# Side-chain swaps in a minibinder against a helix-hairpin-helix protein

The starting design is a helical minibinder of 70 residues. It rests its third and fourth helices against a helix-hairpin-helix DNA-binding motif class 1 domain-containing protein from an Oscillospiraceae bacterium. All structures and binding effects here come from computer prediction, with no laboratory measurement behind them.

Target: MNVPGIGEIILEGLRDQVTVGAPSVTAASAGTTHEITQDYNSGLININTATASQLTALNGIGETKAAAIVEYREQYGDFGSVDELLNVPGIGEKTLANIRGQITV

Starting binder: SDEFIEALLNNEETRKVYKKLIKIIKENKDKLSEKELLRLIKDYLRKKFGGDPKIIRAFMELVVKFMKKQ

Structure prediction before any mutation:
């Protein structure tokens, strides 16, 4: 018994990631980010561009940790991935796990 | 940190990576801003080591120290 839906389910997952990530968003982000960043990142906070004030919207991130995030990226450059937050004082595995779904780079 | 950095540099493969990073810095310091250069280095490290934060921190500490001496 063949299951044609398995291929289609996998394609939907890949299509969602590929379509959102590759063709339109990348081109728009490369050219102009002012309003696209705000709309496209609805619900996600970019840890490379957010102010310390904006970072405090994240669960478990108060003023001290938000300042530490900004200080880290000023000293060592923009975060290459969200996992790099583990290098920020006061941010451990539990805090990262709590905010991983709320942030992007 | 000190023991991890020493262990990192006692490996031939990781010493080659560090030498490559120094070459990248020297080749690009007059072409790129510091921010752009640090990002280029992190992108290289992430491709090489999968984005492990301990490895990133160790190399970036070395790189930033090297860049301050320039």
């Amino acid at each position: 018994m063949n299951v044609p839906g398995i291929g289609e389910i996998i394609l939907e997952g890949l299509r969602d990631q590929v379509t959102v990530g590759a063709p339109s968003v990348t081109a728009a982000s490369a050219g102009t980010t002012h309003e696209i960043t705000q709309d496209y990142n609805s619900g996600l906070i970019n840890i490379n561009t957010a102010t310390a004030s904006q970072l405090t919207a994240l669960n478990g991130i108060g003023e001290t940790k938000a300042a530490a995030i900004v200080e880290y990226r000023e000293q060592y450059g923009d975060f290459g991935s969200v996992d790099e937050l583990l290098n920020v004082p006061g941010i451990g595995e539990k805090t990262l796990a709590n905010i991983r779904g709320q942030i992007t780079v | 940190s000190d023991e991890f950095i020493e262990a990192l540099l006692n490996n031939e493969e990781t010493r080659k990576v560090y030498k490559k990073l120094i070459k990248i810095i020297k080749e690009n310091k007059d072409k790129l801003s510091e921010k752009e250069l640090l990002r280029l280095i992190k992108d290289y490290l992430r491709k090489k080591f999968g984005g492990d934060p301990k490895i990133i921190r160790a190399f970036m500490e070395l790189v930033v120290k090297f860049m301050k001496k320039q």

The site on the target is a loop and the helical stretches on either side. From the binder's third helix, L38 leans on target G77, and R39 forms a salt bridge with target D78. Binder K42 hydrogen-bonds to the backbone of target Y76, G77 and D78, while packing against Y76 and pairing with E84.

On the binder's fourth helix, P53 touches target L86 and makes a backbone hydrogen bond to N87. Binder I56 packs against target E84, while R57 and V64 meet target Y76, with R57 adding a hydrogen bond.

Each variant carries one or two swaps in the binder and is compared with the baseline, the best design so far.

## E6R and K42R

The binder bearing E6R and K42R is predicted to underperform the baseline by a wide margin. No reliable pose emerges. Binder E6, on the first helix, has no steady contact with the target, whereas K42 is central to the interface. Arginine keeps that positive charge in a larger, flatter group. With both swaps made together, neither can be singled out.

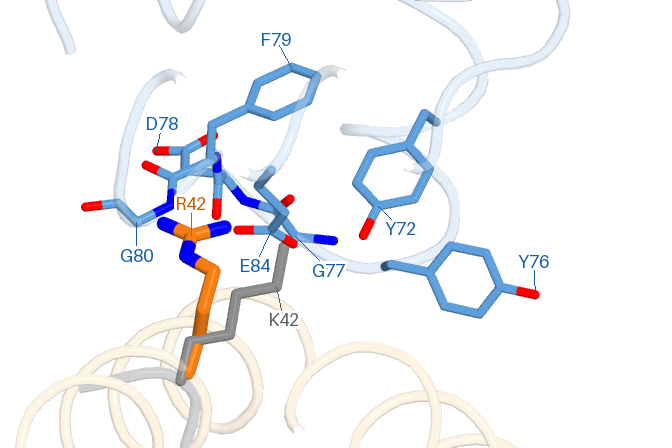
K42R near target Y76, G77, D78 and E84, with the old side chain in gray, the new one in orange and target residues in blue. Dashes in these pictures mark polar contacts in a single prediction; the description keeps to bonds found in a majority of the models.

## K42L and K54L

The modelled effect of K42L and K54L on binding is strongly negative, and the binder's placement becomes uncertain. Leucine can neither donate side-chain hydrogen bonds to the target loop nor pair with target E84, as K42 does. Binder K54 only grazes target N87, so position 42 is the likelier cause, though the pair doesn't prove it.

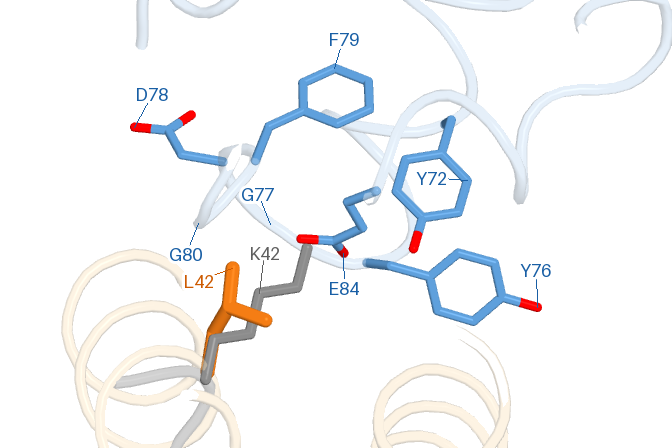
K42L beside target Y76, G77, D78 and E84.

## M60D

In the prediction, M60D seems to hurt binding badly, leaving no trustworthy pose. Binder M60, on the fourth helix, only brushes target Y76. Aspartate replaces a flexible, greasy side chain with a short, charged one, which is probably unwelcome beside an aromatic ring and near the target's acidic E84.

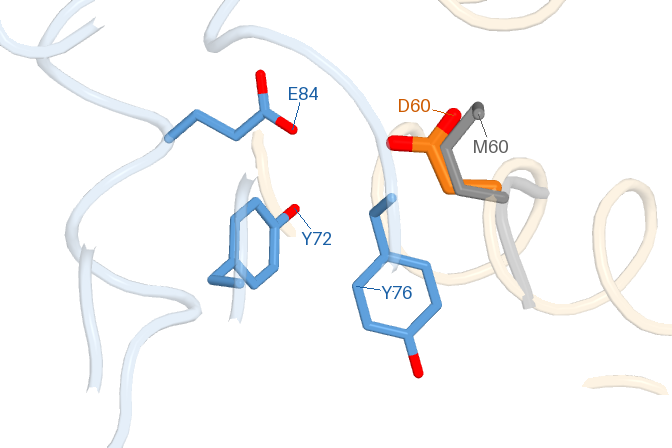
M60D with target Y72, Y76 and E84.

## I56T

The computed verdict on I56T is reduced binding. Binder I56 packs against target E84, but threonine hardly reaches it, and the binder shifts. Both side chains branch close to the backbone, yet threonine is smaller and more polar. The lost nonpolar bulk may be what matters.

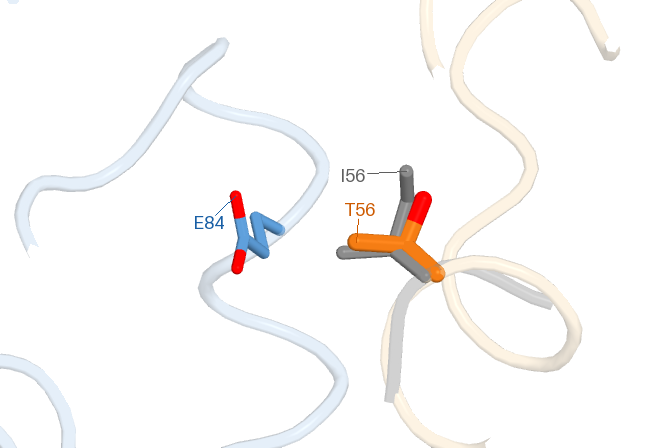
I56T next to target E84.

## K35D and R57K

The variant with K35D and R57K is expected to fall far behind the baseline, and it finds no convincing pose. Binder K35 lies at the edge of target D78, so aspartate brings like charges together. At binder position 57, lysine keeps the charge but lacks the flat group that arginine can lay against target Y76. Either change could be responsible.

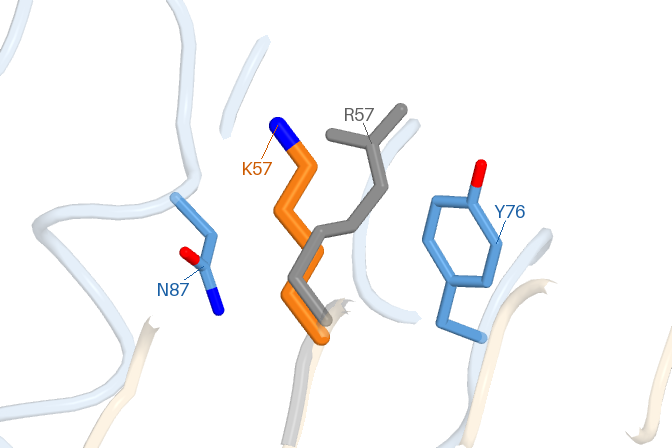
R57K near target Y76 and N87.

## R57A

The predicted effect of R57A is sharply negative, with no dependable placement on the target. Alanine is too short to reproduce the packing and hydrogen bond between binder R57 and target Y76. Because this swap comes alone, it suggests that position 57 needs a substantial side chain to engage the target.

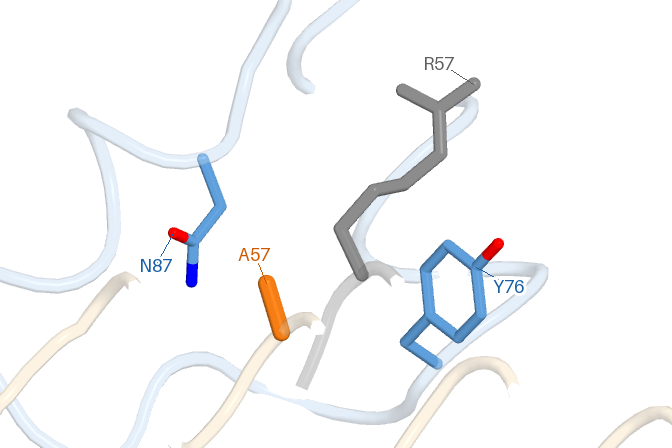
R57A with target Y76 and N87.

## K35Y

K35Y seems to do heavy damage to modelled binding, and the pose is left in doubt. Binder K35 makes only glancing contact with target D78, too little to explain so large an effect. Its positive charge may help near this acidic patch even without a close pairing, or a tyrosine ring may fit poorly here.

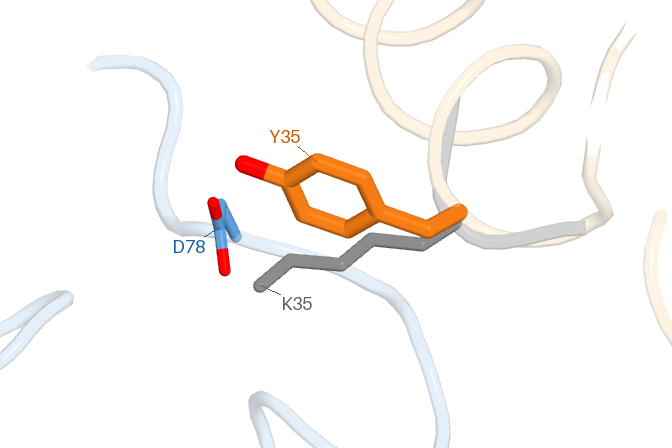
K35Y beside target D78.

## R46F

The verdict on R46F is reduced binding in the prediction, again without a clear pose. Binder R46, on the third helix, just skims target G80 and S81. Phenylalanine removes a charge and offers a nonpolar ring to a polar loop, which is plausibly a poor trade.

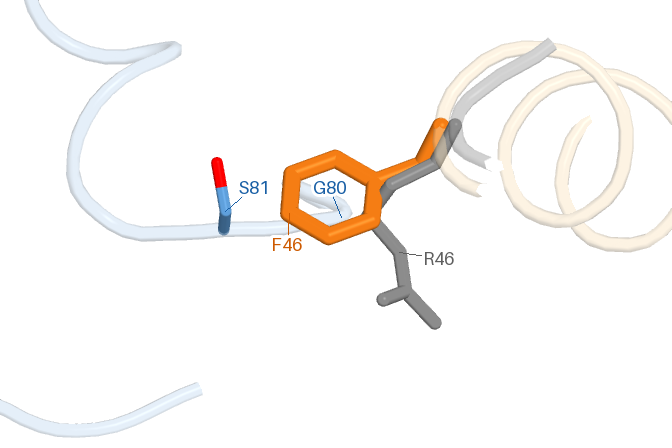
R46F near target G80 and S81.

## L38F and R57V

The binder carrying L38F and R57V is predicted to do much worse than the baseline, and its position cannot be pinned down. Binder L38 sits against target G77, where a larger ring might crowd the backbone. Valine at 57 lacks the reach and hydrogen bonding that arginine brings to target Y76. That echoes R57A and leaves the role of L38F open.

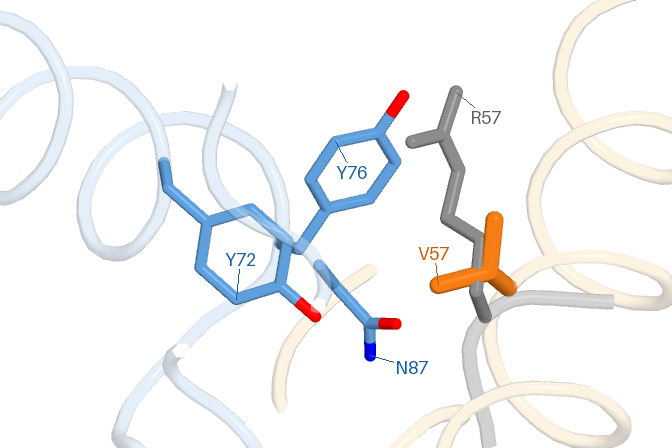
R57V with target Y72, Y76 and N87.

## K42Q and E61W

The computed effect of K42Q and E61W is a large loss of binding. There is no credible pose to inspect. Glutamine can donate hydrogen bonds, but it cannot replace the salt bridge from binder K42 to target E84. Tryptophan adds considerable bulk where binder E61 scarcely meets target Y76. Lost charge and crowding are both possible explanations.

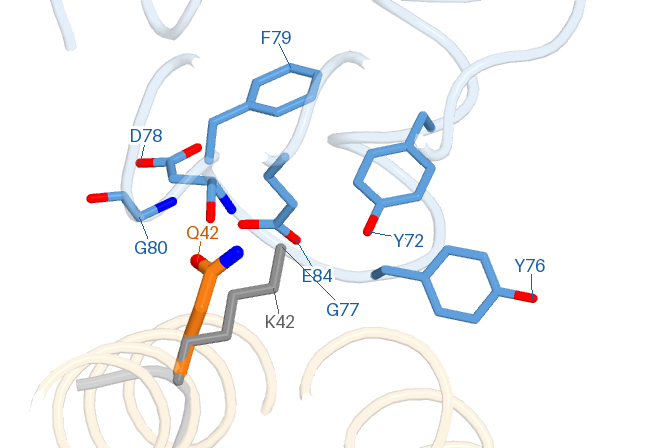
K42Q facing target Y76, G77, D78 and E84.

## R39Y and E61R

Together, R39Y and E61R seem to weaken predicted binding severely, and no firm pose results. Tyrosine cannot keep the salt bridge between binder R39 and target D78, while E61R reverses a charge at the fringe of target Y76. The lost bridge is a natural suspect, but it isn't tested alone.

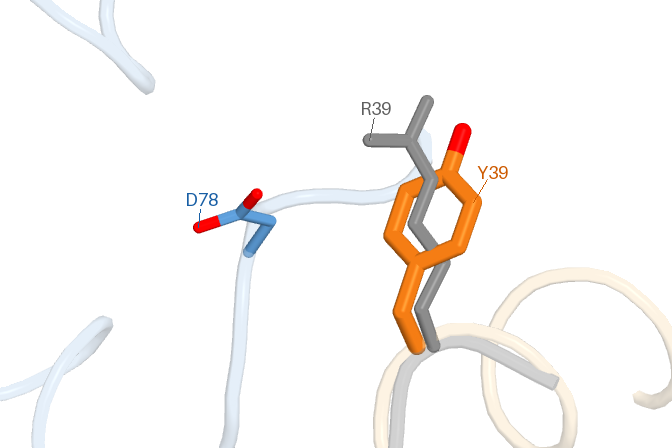
R39Y next to target D78.

## K42R and R57H

The modelled verdict on K42R and R57H is greatly improved binding. Binder R42 keeps the hydrogen bonds to the backbone of target Y76, G77 and D78, along with the salt bridge to E84, and now packs against D78 in place of Y76. Binder H57 hydrogen-bonds to target Y72 rather than Y76, and nestles against Y72, Y76 and N87.

The pose shifts, letting binder R46 pair with target E84 and binder P53 pack against it. A compact, polar ring may suit the space by the tyrosines, although neither swap can claim the credit alone. The earlier loss with E6R and K42R evidently wasn't a general intolerance of arginine at 42. Both swaps enter the baseline.

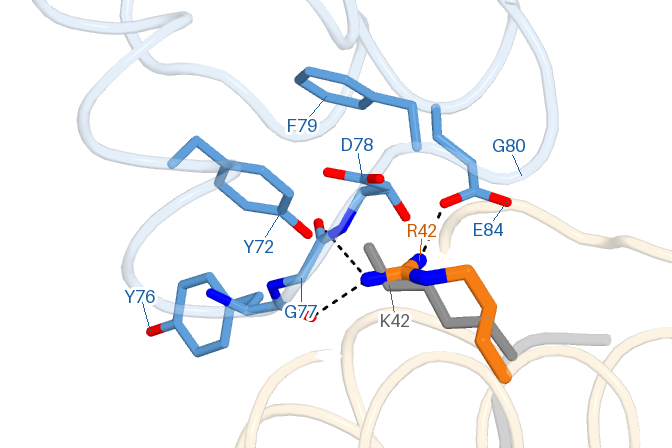
K42R among target Y76, G77, D78 and E84.

## T14G and P53V

The binder bearing T14G and P53V is expected to trail the new baseline badly. Valine preserves what binder P53 does here, packing against target D83 and E84 with a backbone hydrogen bond to N87. Position 14 has no steady target contact with either residue.

The binder moves, however. Its R46 gains a hydrogen bond to the backbone of target G80, while its K35 loses the salt bridge it makes to target D78 in the baseline. Glycine tends to destabilize helices, so a loosened second helix is one possible cause.

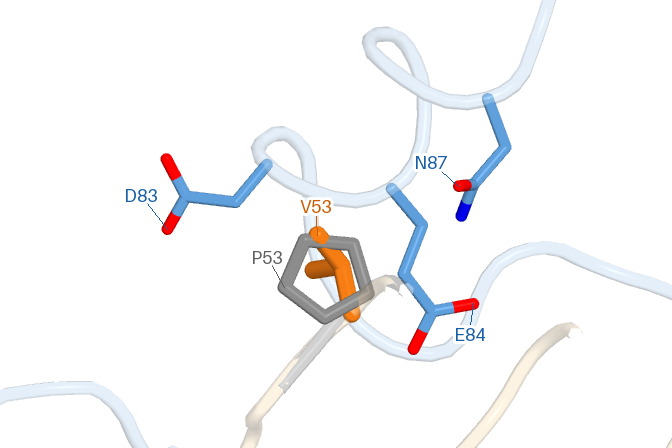
P53V against target D83, E84 and N87.

## E34R

The predicted effect of E34R is positive. Binder E34, on the third helix, has no lasting target contact, but arginine reaches the backbone of target E74 and Q75 and forms hydrogen bonds there. It also replaces a negative charge with a positive one near an acidic surface, which probably helps.

As the pose adjusts, binder L38 gains packing against target Y76, and binder R42 gives up its hydrogen bond to target G77. E34R joins the baseline.

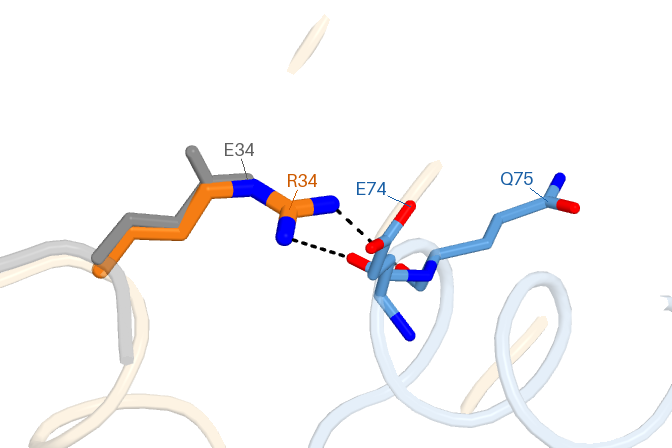
E34R with target E74 and Q75.

## I25V and P53V

I25V and P53V together seem not to matter for computed binding, so the baseline stands. Position 25, on the binder's second helix, stays clear of the target. Binder V53 retains proline's contacts and adds target L86, while binder R42 and E61 pick up packing against target E84 and Y76, respectively.

Valine at 53 can therefore be tolerated. That points toward T14G in the earlier loss, although the baseline has changed since then.

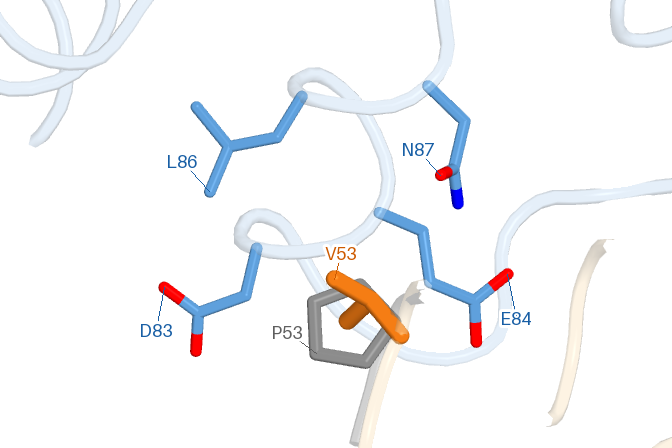
P53V beside target D83, E84, L86 and N87.

## D52Q and K68N

The verdict on D52Q and K68N is much weaker predicted binding. Binder position 52 makes no steady target contact before or after, and asparagine at 68 loses lysine's faint touch on target Q75. The pose shifts: binder R42 gains packing on target F79 and E84, and binder R46 bonds to the backbone of target G80, but binder R39 loses its salt bridge to target D78.

D52 sits just before the binder's fourth helix, where aspartate often stabilizes the first turn. Losing that support could move the interface indirectly, but this is an inference.

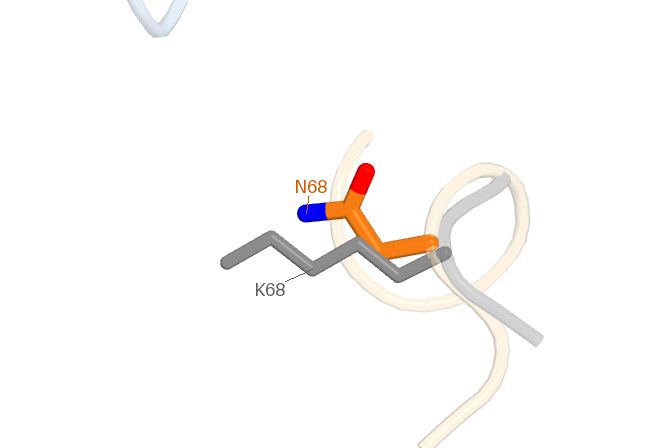
K68N on the binder, with no target residue close enough to be drawn.

## N10A and K48Q

The binder with N10A and K48Q is predicted to perform much like the baseline. These positions, on its first and third helices, make no steady target contact with either the old or the new side chains. The pose shifts without a clear benefit, and neither swap is kept.

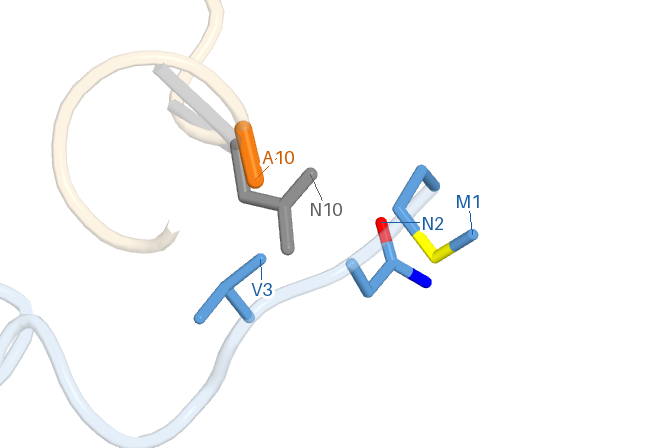
N10A with target M1, N2 and V3.

## The resulting design

The best design carries E34R, K42R and R57H. It is predicted to bind far better than the starting binder, with a confidently modelled interface.

Final binder: SDEFIEALLNNEETRKVYKKLIKIIKENKDKLSRKELLRLIRDYLRKKFGGDPKIIHAFMELVVKFMKKQ

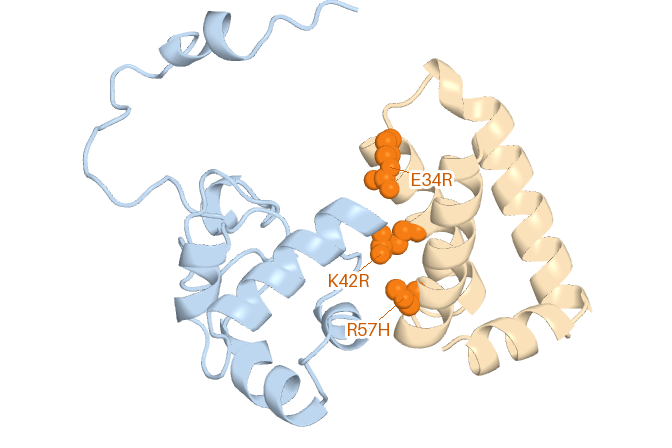
The whole final complex, with the target in pale blue, the binder in pale orange and the side chains that differ from the start as orange spheres.

## What this target wants

The predictions favor a positively charged third helix facing the target's acidic patch. Binder K35 and R39 pair with target D78, while R42 and R46 pair with target E84. Long hydrogen-bond donors also suit the target's exposed backbone: binder R34 reaches E74 and Q75, and R42 reaches Y76 and D78.

Around the target's tyrosines, the predictions favor close packing. Binder L38, M60 and V64 supply nonpolar side chains against target Y76. Histidine at binder position 57, alongside R42, offers a ring that both packs against and hydrogen-bonds to target Y72. Nearby, binder position 53 accepts proline or valine, and isoleucine is preferred to threonine at 56.

The modelled losses argue against removing the positive charge at binder positions 35, 39, 42 and 46, placing an acid at 60, or cutting 57 down to a small side chain, though the evidence at 39 and 42 comes only from paired swaps. They also suggest caution with swaps that may loosen the binder's own helices, even at positions that never touch the target.